# Designing a Minibinder for a Bacterial Rhodanese Domain

The surface covered by this binder is a strongly charged one. Several acidic loops surround smaller greasy patches, and a few basic side chains sit along one edge. The target is a rhodanese domain-containing protein from bacteria, and the binder is a minibinder of 76 residues. Everything below is computed, not measured: a model predicted the structures, and a score of the predicted interface, not a laboratory assay, decided how each round came out.

Target sequence: MSKKTFSKIVSESAENLDVINSDQLNDLMSEDDNLVILDVSDKETVEDRGFVPGAVNISLGTLYYKADSEVPDDYKDERIQDRDKKVVMTCSIGACAAIGGKLLKDMGFNDVVLLEGGVEAWKKSGYDIEK

Starting binder sequence: SEEAIRRVREVIREARRAAADEDARHLEEKQRIFRRLRKLAHKNRPAMSPEDRRNAREAQNEILAAIGRAERRLRQ

This is the structural model for those sequences.
């Protein structure tokens, strides 16, 4: 089995994720929809950069167990347990969001989409940031 | 604007009450309140004070956690 590089893991993770742009995300945020925006950046990055208003921040490195339904309860983040929510994956570089998105789909999340260009594209489109 | 901010604060309180309610059978109502809070906080964000923005975020986190607990219990 050949080794996978970071870029290969990212591209394979993104293959089966629907993608939305910043304008589409802004529209979803204005709708009566069952939406969770997930930022998988590390806490330090989010504290410096900010995030899409209302986003839940869970580092990719801990998402593996915080989103799981079968780990002990004190390992879980209760905000990311509802498989029926639409989850919009974000980060600053886009790559980690794709990896996290695939992980959530593998864990049974039915509607997981990727924010094209991440928080940087969101900012460039003129939308507000929460810190 | 004053009326809009009053409504935002009202839904924040409603969300916190719904978050404190641990009855999983009320899942659908919690989801409705969450969606209303998210939408109103998004629409009115420019007019909201920093304190209102923080309270809305905290309430959203609280009710999302309660929704997650309710979903988990109903699936078990």
């Amino acid at each position: 089995m050949s080794k996978k590089t970071f870029s290969k893991i990212v591209s394979e993770s993104a293959e089966n994720l629907d993608v939305i742009n910043s304008d589409q995300l802004n529209d979803l945020m204005s709708e009566d929809d069952n939406l969770v925006i997930l930022d998988v950046s590390d806490k330090e990055t989010v504290e410096d950069r900010g995030f899409v208003p209302g986003a839940v921040n869970i580092s990719l490195g801990t998402l593996y167990y915080k989103a799981d339904s079968e780990v002990p309860d004190d390992y879980k983040d209760e905000r990311i347990q509802d498989r029926d929510k639409k989850v919009v994956m974000t980060c600053s570089i886009g790559a980690c969001a794709a990896i996290g998105g695939k992980l959530l789909k593998d864990m049974g999340f039915n509607d997981v989409v990727l924010l094209e260009g991440g928080v940087e594209a969101w900012k460039k489109s003129g939308y507000d940031i929460e810190k | 604007s004053e009326e809009a901010i009053r409504r935002v604060r009202e839904v924040i309180r409603e969300a916190r009450r719904a978050a404190a309610d641990e009855d999983a059978r009320h899942l659908e109502e919690k989801q409705r309140i969450f969606r209303r809070l998210r939408k109103l906080a998004h629409k009115n964000r420019p007019a909201m004070s920093p304190e209102d923005r923080r309270n809305a975020r905290e309430a959203q986190n609280e009710i999302l956690a309660a929704i997650g607990r309710a979903e988990r219990r109903l699936r078990q």

On the target, the acidic groups are Glu31, Asp32 and Asp33; Asp82 and Asp84; and Asp128 and Glu130. Leu35, Val36, Phe51, Pro53 and Trp122 offer greasy contacts, and Lys76, Arg79 and Lys85 carry positive charge. The binder meets this surface with its helices 2 and 3. Each round changed one or more binder residues in the working design, the best design so far.

## R45Q + Q60T + A65K

This triple mutation was far inferior to the working design by the score, and none of it was kept. Arg45, on the binder's helix 2, had packed against the target's Pro53, formed a salt bridge with Asp128 and hydrogen-bonded to the backbone of Ile129. Gln60 and Ala65, on helix 3, had made only marginal contacts. None of the three new residues was placed with confidence. Glutamine is polar but uncharged, so losing the salt bridge may have mattered, though the three changes cannot be separated.

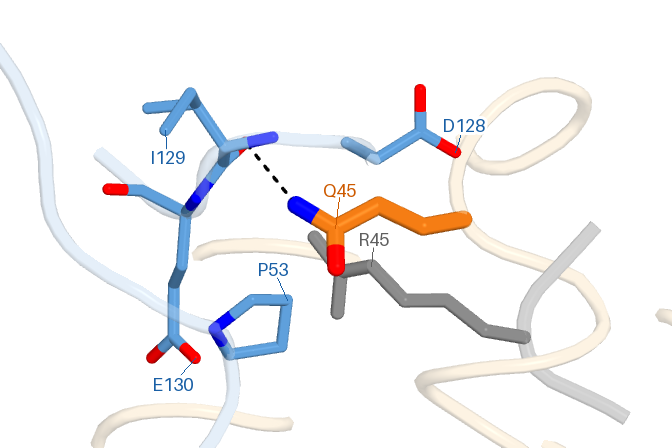
Close-up of R45Q, with the old side chain in gray, the new one in orange and the target's Pro53, Asp128, Ile129 and Glu130 in blue. Each close-up shows one of several predicted models, with close polar atoms joined by dashes; the text counts only contacts that most of the models share.

## L64I

By the score, this single mutation was inferior by a wide margin, so Leu64 stayed. On helix 3, Leu64 had packed against the target's Val36, Arg79 and Lys85. Ile64 had no reliable predicted position. Both side chains are greasy and equal in size, so the lost contacts do not explain such a large drop. The different branching may fit less well here, but that is only a guess.

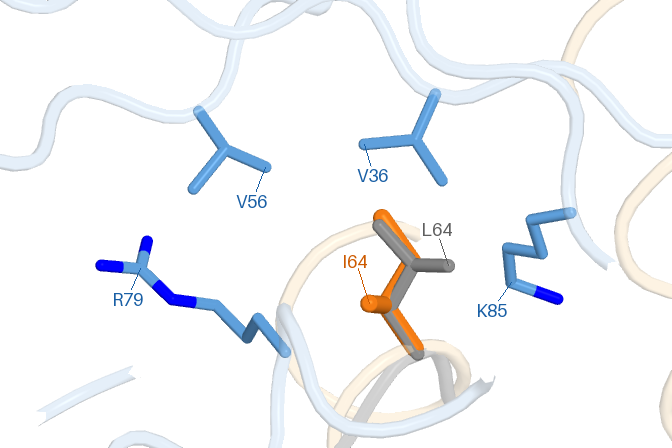
Close-up of L64I, with the target's Val36, Val56, Arg79 and Lys85.

## H42Q

The glutamine variant was far inferior by the score, and the working design was unchanged. His42, on helix 2, had hydrogen-bonded to the target's Asn26 and packed on Met29 and Ser30. Gln42 could not be placed dependably. Glutamine can also hydrogen-bond, but it lacks an aromatic ring, which may be what this partly greasy spot missed.

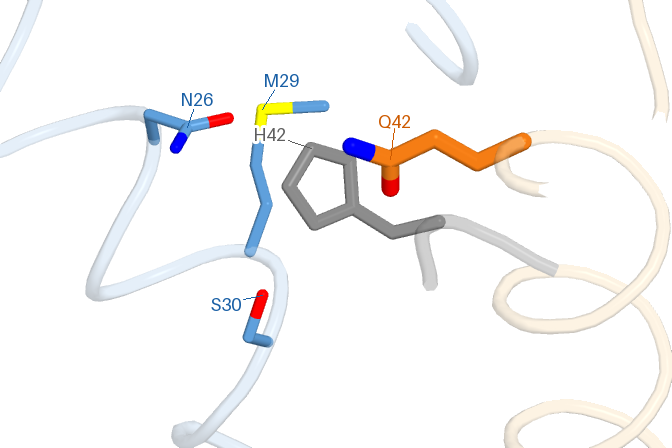
Close-up of H42Q, with the target's Asn26, Met29 and Ser30.

## R57H

This one was inferior by the score, plainly rather than drastically, and it was not carried forward. Arg57, on helix 3, had packed on the target's Phe51 and Glu130 and hydrogen-bonded to the backbone of Ala55. His57 still packed on Phe51 and Glu130, and added Gly54, but the hydrogen bond was gone. Elsewhere, the binder's Arg38 gained one to the backbone of Leu35. The shorter histidine probably reached less well than arginine in this setting.

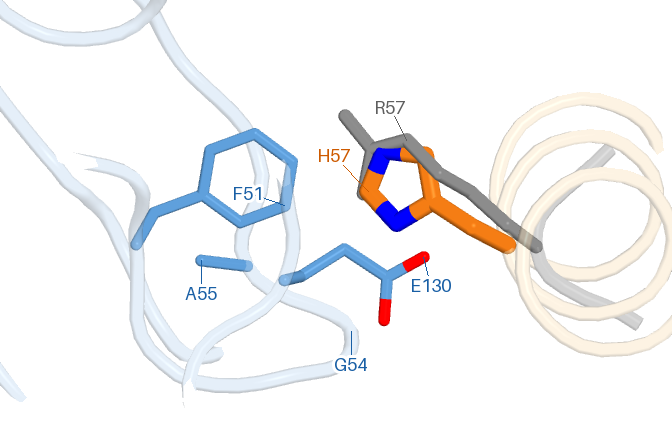
Close-up of R57H, with the target's Phe51, Gly54, Ala55 and Glu130.

## G68A

Adding a single methyl group made the design far inferior by the score, and Gly68 was retained. This helix 3 glycine had only grazed the target's Glu78 and Gln81, and Ala68 had no trustworthy placement. So few contacts cannot account for the size of the loss. One possibility is that there is little room here for even a small side chain.

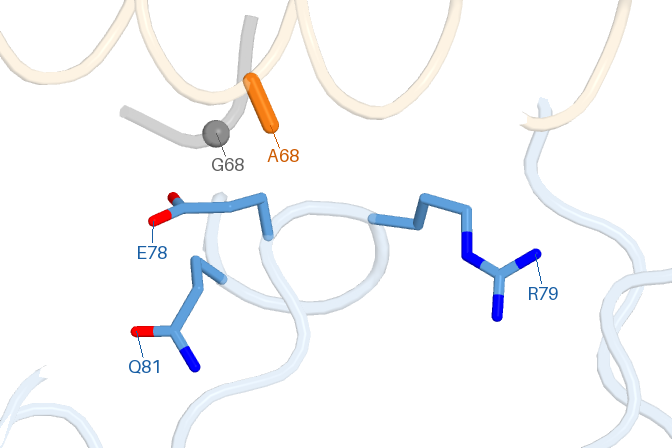
Close-up of G68A, with the target's Glu78, Arg79 and Gln81.

## R35V + K39R + R45L

Together these helix 2 mutations were far inferior by the score, and all three were dropped. Arg35 had packed on the target's Asp32 and Asp33, with a salt bridge to Asp32; Lys39 had packed on Ser30 and Glu31; Arg45 had its salt bridge to Asp128. The replacements were all poorly placed. Valine and leucine carry no charge to answer the acidic residues, a likely handicap, while K39R kept its charge. The round cannot say which change did the harm.

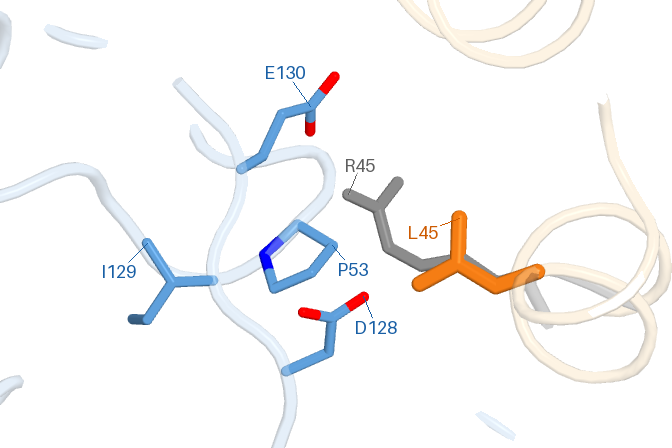
Close-up of R45L, the variant laid onto the earlier design's pose, with the target's Pro53, Asp128, Ile129 and Glu130.

## Q31R + H42Y + R57H

This combination was superior to the working design by the score, and all three mutations were kept. On helix 2, Gln31 had hydrogen-bonded to the target's Asp82; Arg31 formed a salt bridge with it instead. Tyr42 kept the hydrogen bond to Asn26 and packed on Asn26, Met29, Pro53 and Trp122, a wider greasy contact than His42 had made. His57 packed on Phe51 and Gly54, again without arginine's backbone hydrogen bond. Since R57H alone had been inferior, the gain plausibly came from the added charge, the larger aromatic ring or both, but the round does not divide the credit.

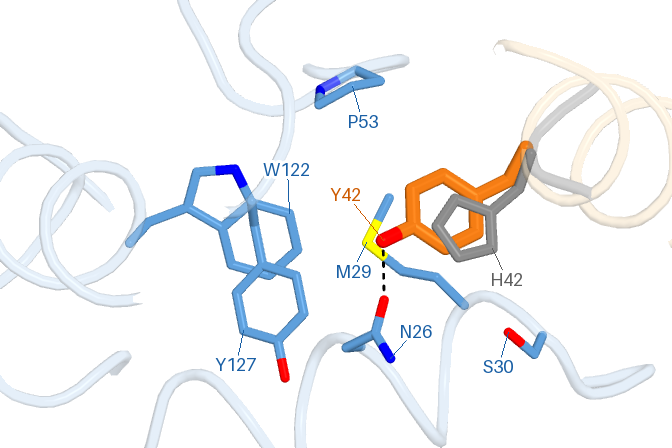
Close-up of H42Y, with the target's Asn26, Met29, Ser30, Pro53, Trp122 and Tyr127.

## N61D

Here the result was superior by the score, and Asp61 joined the working design. Asn61, on helix 3, had hydrogen-bonded to the target's Arg79 and packed on it. Asp61 still packed there and formed a salt bridge, as expected when a negative side chain faces a positive one. Other contacts appeared too: the binder's Phe34 packed on Leu35, and His57 hydrogen-bonded to Glu130 and to the backbone of Ala55.

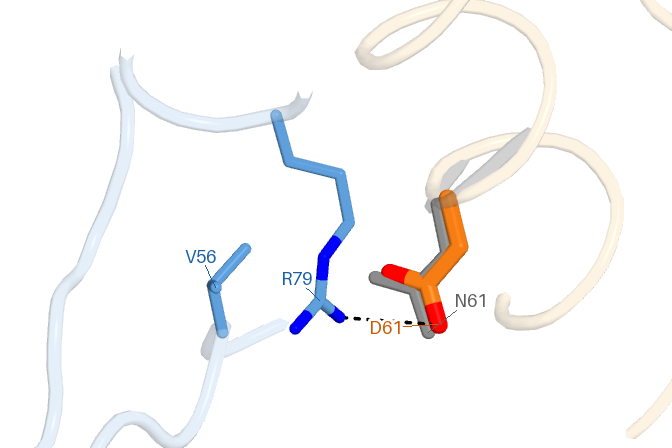
Close-up of N61D, with the target's Val56 and Arg79.

## R31A + R38N + K39S

The trio was far inferior by the score, and the working design stood. All three residues lie on helix 2. Arg31 had salt bridges with the target's Asp82 and Asp84; Arg38 hydrogen-bonded to the backbone of Met29, Glu31 and Asp33 and packed on Leu35; Lys39 packed on Ser30, Glu31 and Asp32. None of the replacements settled into a dependable position. Removing three positive charges from an acidic surface probably hurt, but their separate shares are unknown.

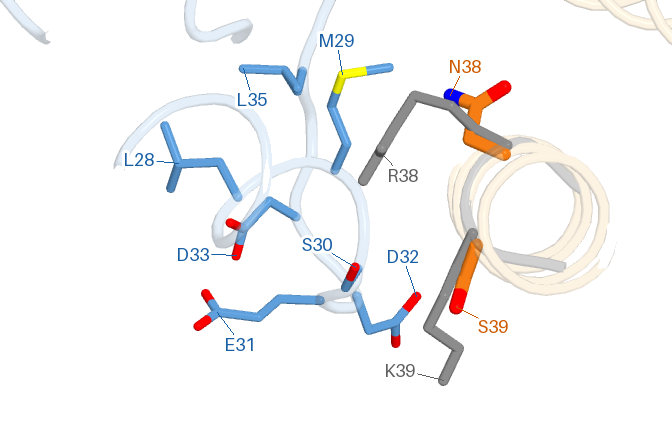
Close-up of R38N and K39S, the variant laid onto the earlier design's pose, with the target's Leu28, Met29, Ser30, Glu31, Asp32, Asp33 and Leu35.

## E71N

Swapping this helix 3 glutamate for asparagine was superior by the score, and the mutation was kept. Glu71 had made only slight contact with the target's Gln81 and Asp82. Asn71 packed on Asp82 and hydrogen-bonded to it. The binder's Arg72 also gained packing on Lys76, while Arg69 lost a salt bridge with Glu78. Taking a negative charge away from Asp82 likely eased repulsion and outweighed that loss.

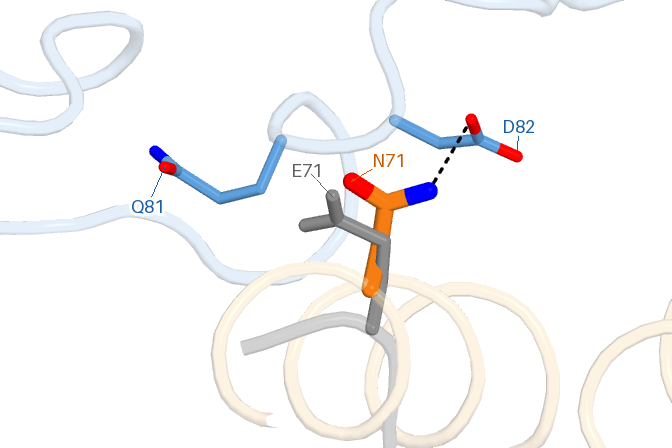
Close-up of E71N, with the target's Gln81 and Asp82.

## R31Y + Y42L + R75E

These three were far inferior by the score, and none was adopted. Arg31 had salt bridges with the target's Asp82 and Asp84, despite lying near the like-charged Lys85. Tyr42 had its hydrogen bond to Asn26 and packing on Met29, Pro53 and Trp122. Arg75, on helix 3, had no lasting contact. All three new side chains were uncertain in the model. Tyrosine brings no positive charge and leucine cannot hydrogen-bond through its side chain, so both may have contributed.

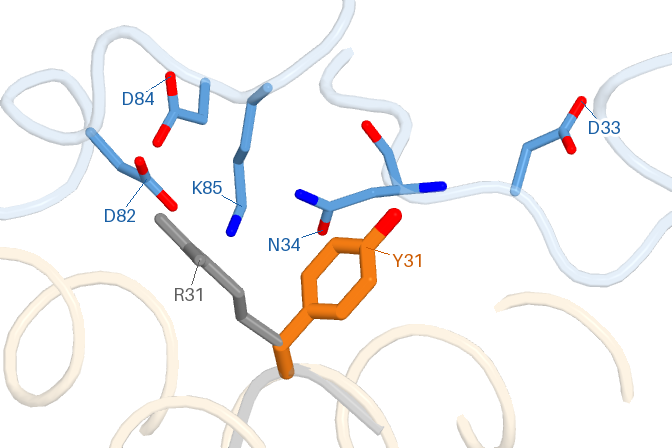
Close-up of R31Y, the variant laid onto the earlier design's pose, with the target's Asp33, Asn34, Asp82, Asp84 and Lys85.

## F34Q

By the score, the glutamine was far inferior, and Phe34 remained. This helix 2 residue had packed on the target's Leu35 and Lys85; Gln34 found no confident place. A polar side chain is a poor substitute for an aromatic ring beside a leucine, which is the probable reason.

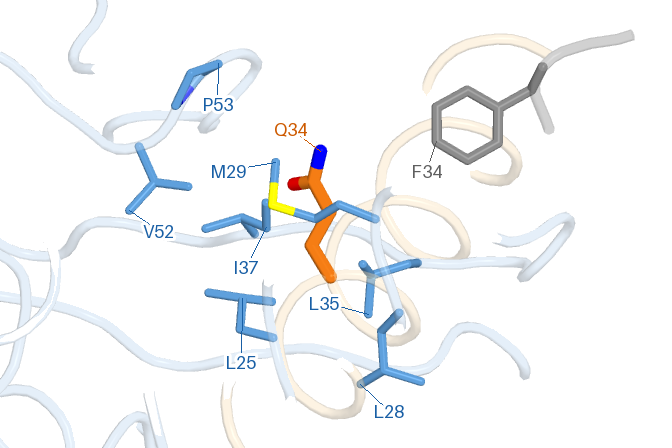
Close-up of F34Q, the variant laid onto the earlier design's pose, with the target's Leu25, Leu28, Met29, Leu35, Ile37, Val52 and Pro53.

## R45N

This mutation was far inferior by the score, and the working design kept its arginine. By now Arg45 packed on the target's Pro53 and had salt bridges with both Asp128 and Glu130. Asn45 was not confidently positioned. Asparagine is shorter and uncharged, so it could not replace those salt bridges.

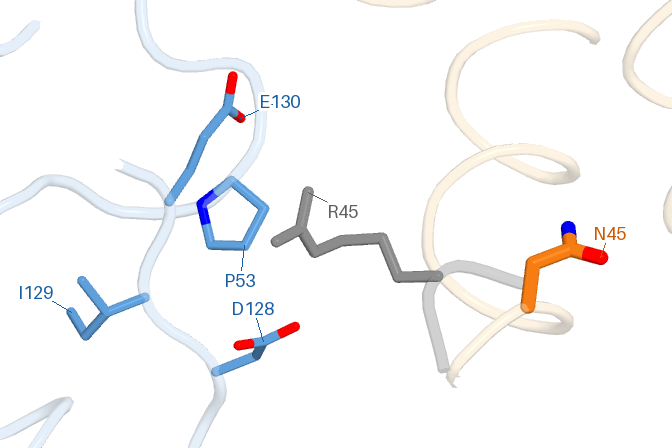
Close-up of R45N, the variant laid onto the earlier design's pose, with the target's Pro53, Asp128, Ile129 and Glu130.

## R45D

Aspartate at the same position was likewise far inferior by the score, and it was rejected. Asp45 held no stable contact with the target. The binder's Lys39 lost its packing on Ser30 and Glu31, and Tyr42 lost Trp122, although Arg75 gained a salt bridge with Asp84. A negative side chain facing Asp128 and Glu130 would be expected to repel them.

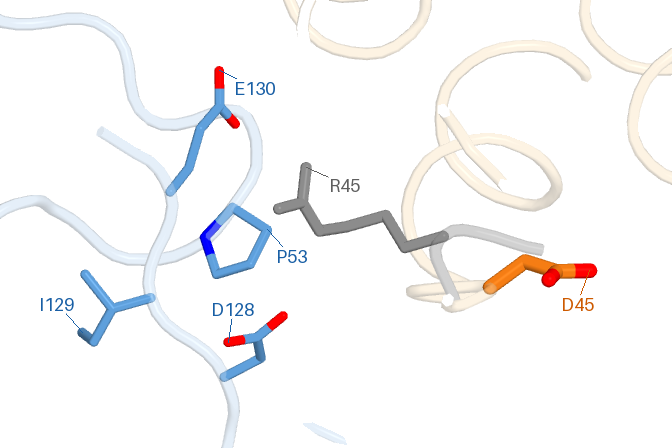
Close-up of R45D, with the target's Pro53, Asp128, Ile129 and Glu130.

## R35Y + R45S + L64Q

The set was far inferior by the score, and the working design carried on without it. Arg35 had packed on the target's Asp32, Asp33 and Asn34, with a salt bridge to Asp32; Arg45 had its two salt bridges; Leu64 packed on Val36, Arg79 and Lys85. Every replacement was left without a firm position. Two positive charges and one greasy contact went at once, a plausible cause that cannot be split further.

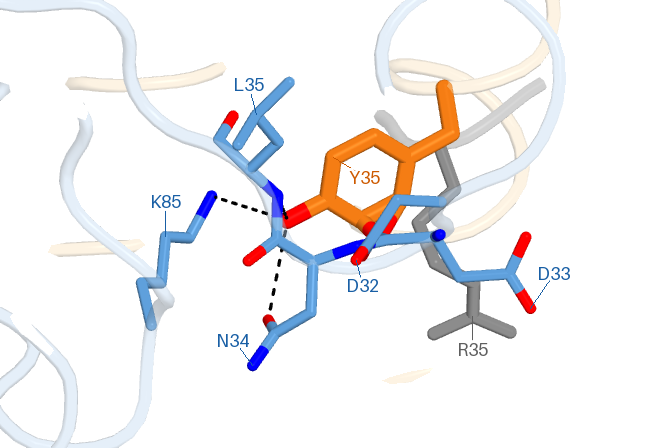
Close-up of R35Y, with the target's Asp32, Asp33, Asn34, Leu35 and Lys85.

## R35W

Tryptophan alone at this position was far inferior by the score, so Arg35 was retained. The arginine's salt bridge with the target's Asp32 and its packing on Asp32, Asp33 and Asn34 gave way to a side chain the model could not place reliably. Tryptophan is large and aromatic but uncharged, and probably suits this acidic loop poorly.

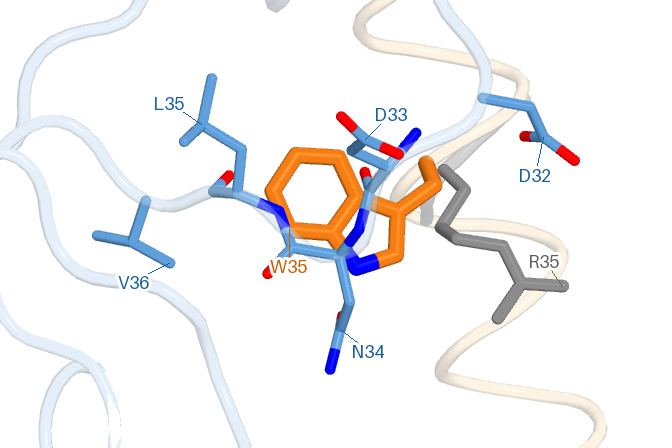
Close-up of R35W, the variant laid onto the earlier design's pose, with the target's Asp32, Asp33, Asn34, Leu35 and Val36.

## Y42T

Threonine was far inferior by the score, and Tyr42 stayed. Of the tyrosine's contacts, only the packing on the target's Met29 survived; the hydrogen bond to Asn26 and the packing on Pro53 and Trp122 vanished. The binder's Lys39 also lost Glu31 and Asp32, while Arg38 and Ile67 each gained a contact. Threonine is probably too small to span this patch.

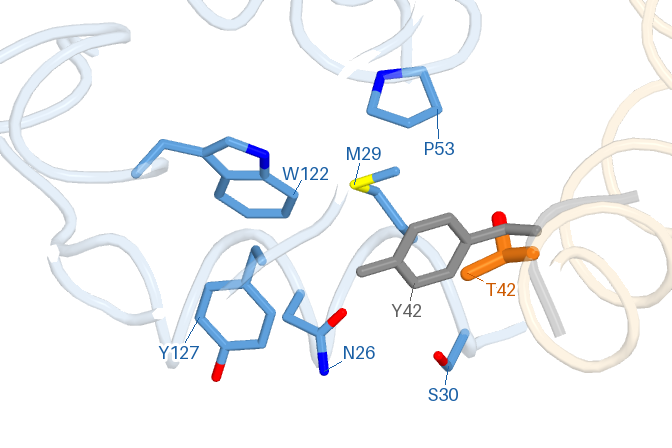
Close-up of Y42T, with the target's Asn26, Met29, Ser30, Pro53, Trp122 and Tyr127.

## The final design

The overall best is the working design that came out of E71N. It carries Q31R, H42Y, R57H, N61D and E71N, and is far superior to the starting design by the score.

Final binder sequence: SEEAIRRVREVIREARRAAADEDARHLEEKRRIFRRLRKLAYKNRPAMSPEDRRNAHEAQDEILAAIGRANRRLRQ

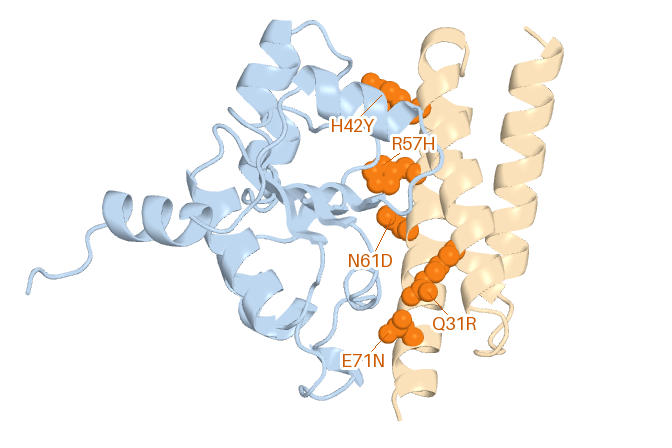
The whole final complex, target in pale blue and binder in pale orange, with the side chains that differ from the start as orange spheres.

## What this target wants from a binder

The predictions favor positive charge on helix 2, facing the target's acidic loops. Position 45 is the clearest case: Gln, Leu, Asn, Asp and Ser all failed there, Asn and Asp as single mutations, so keep arginine beside Asp128 and Glu130. Keep it at 35 too, beside Asp32, where tryptophan failed alone. Arginine at 31, facing Asp82 and Asp84, and the Arg38 and Lys39 pair also look valuable, but they were tested only in combinations.

Greasy spots need the right shape. Phe34 and Leu64 should stay, since even isoleucine failed at 64. Position 42 favors tyrosine, which combines a broad aromatic face with a hydrogen bond to Asn26; threonine was too little.

On helix 3, match the charge of the nearest target residue: aspartate at 61 for Arg79, and neutral asparagine rather than glutamate at 71 beside Asp82. Leave Gly68 alone, even though the contacts do not show why. Histidine at 57 depends on its setting, as it was inferior alone yet part of a superior combination.

Above all, avoid placing negative charge near the acidic loops, or trading a charged arginine there for a neutral side chain.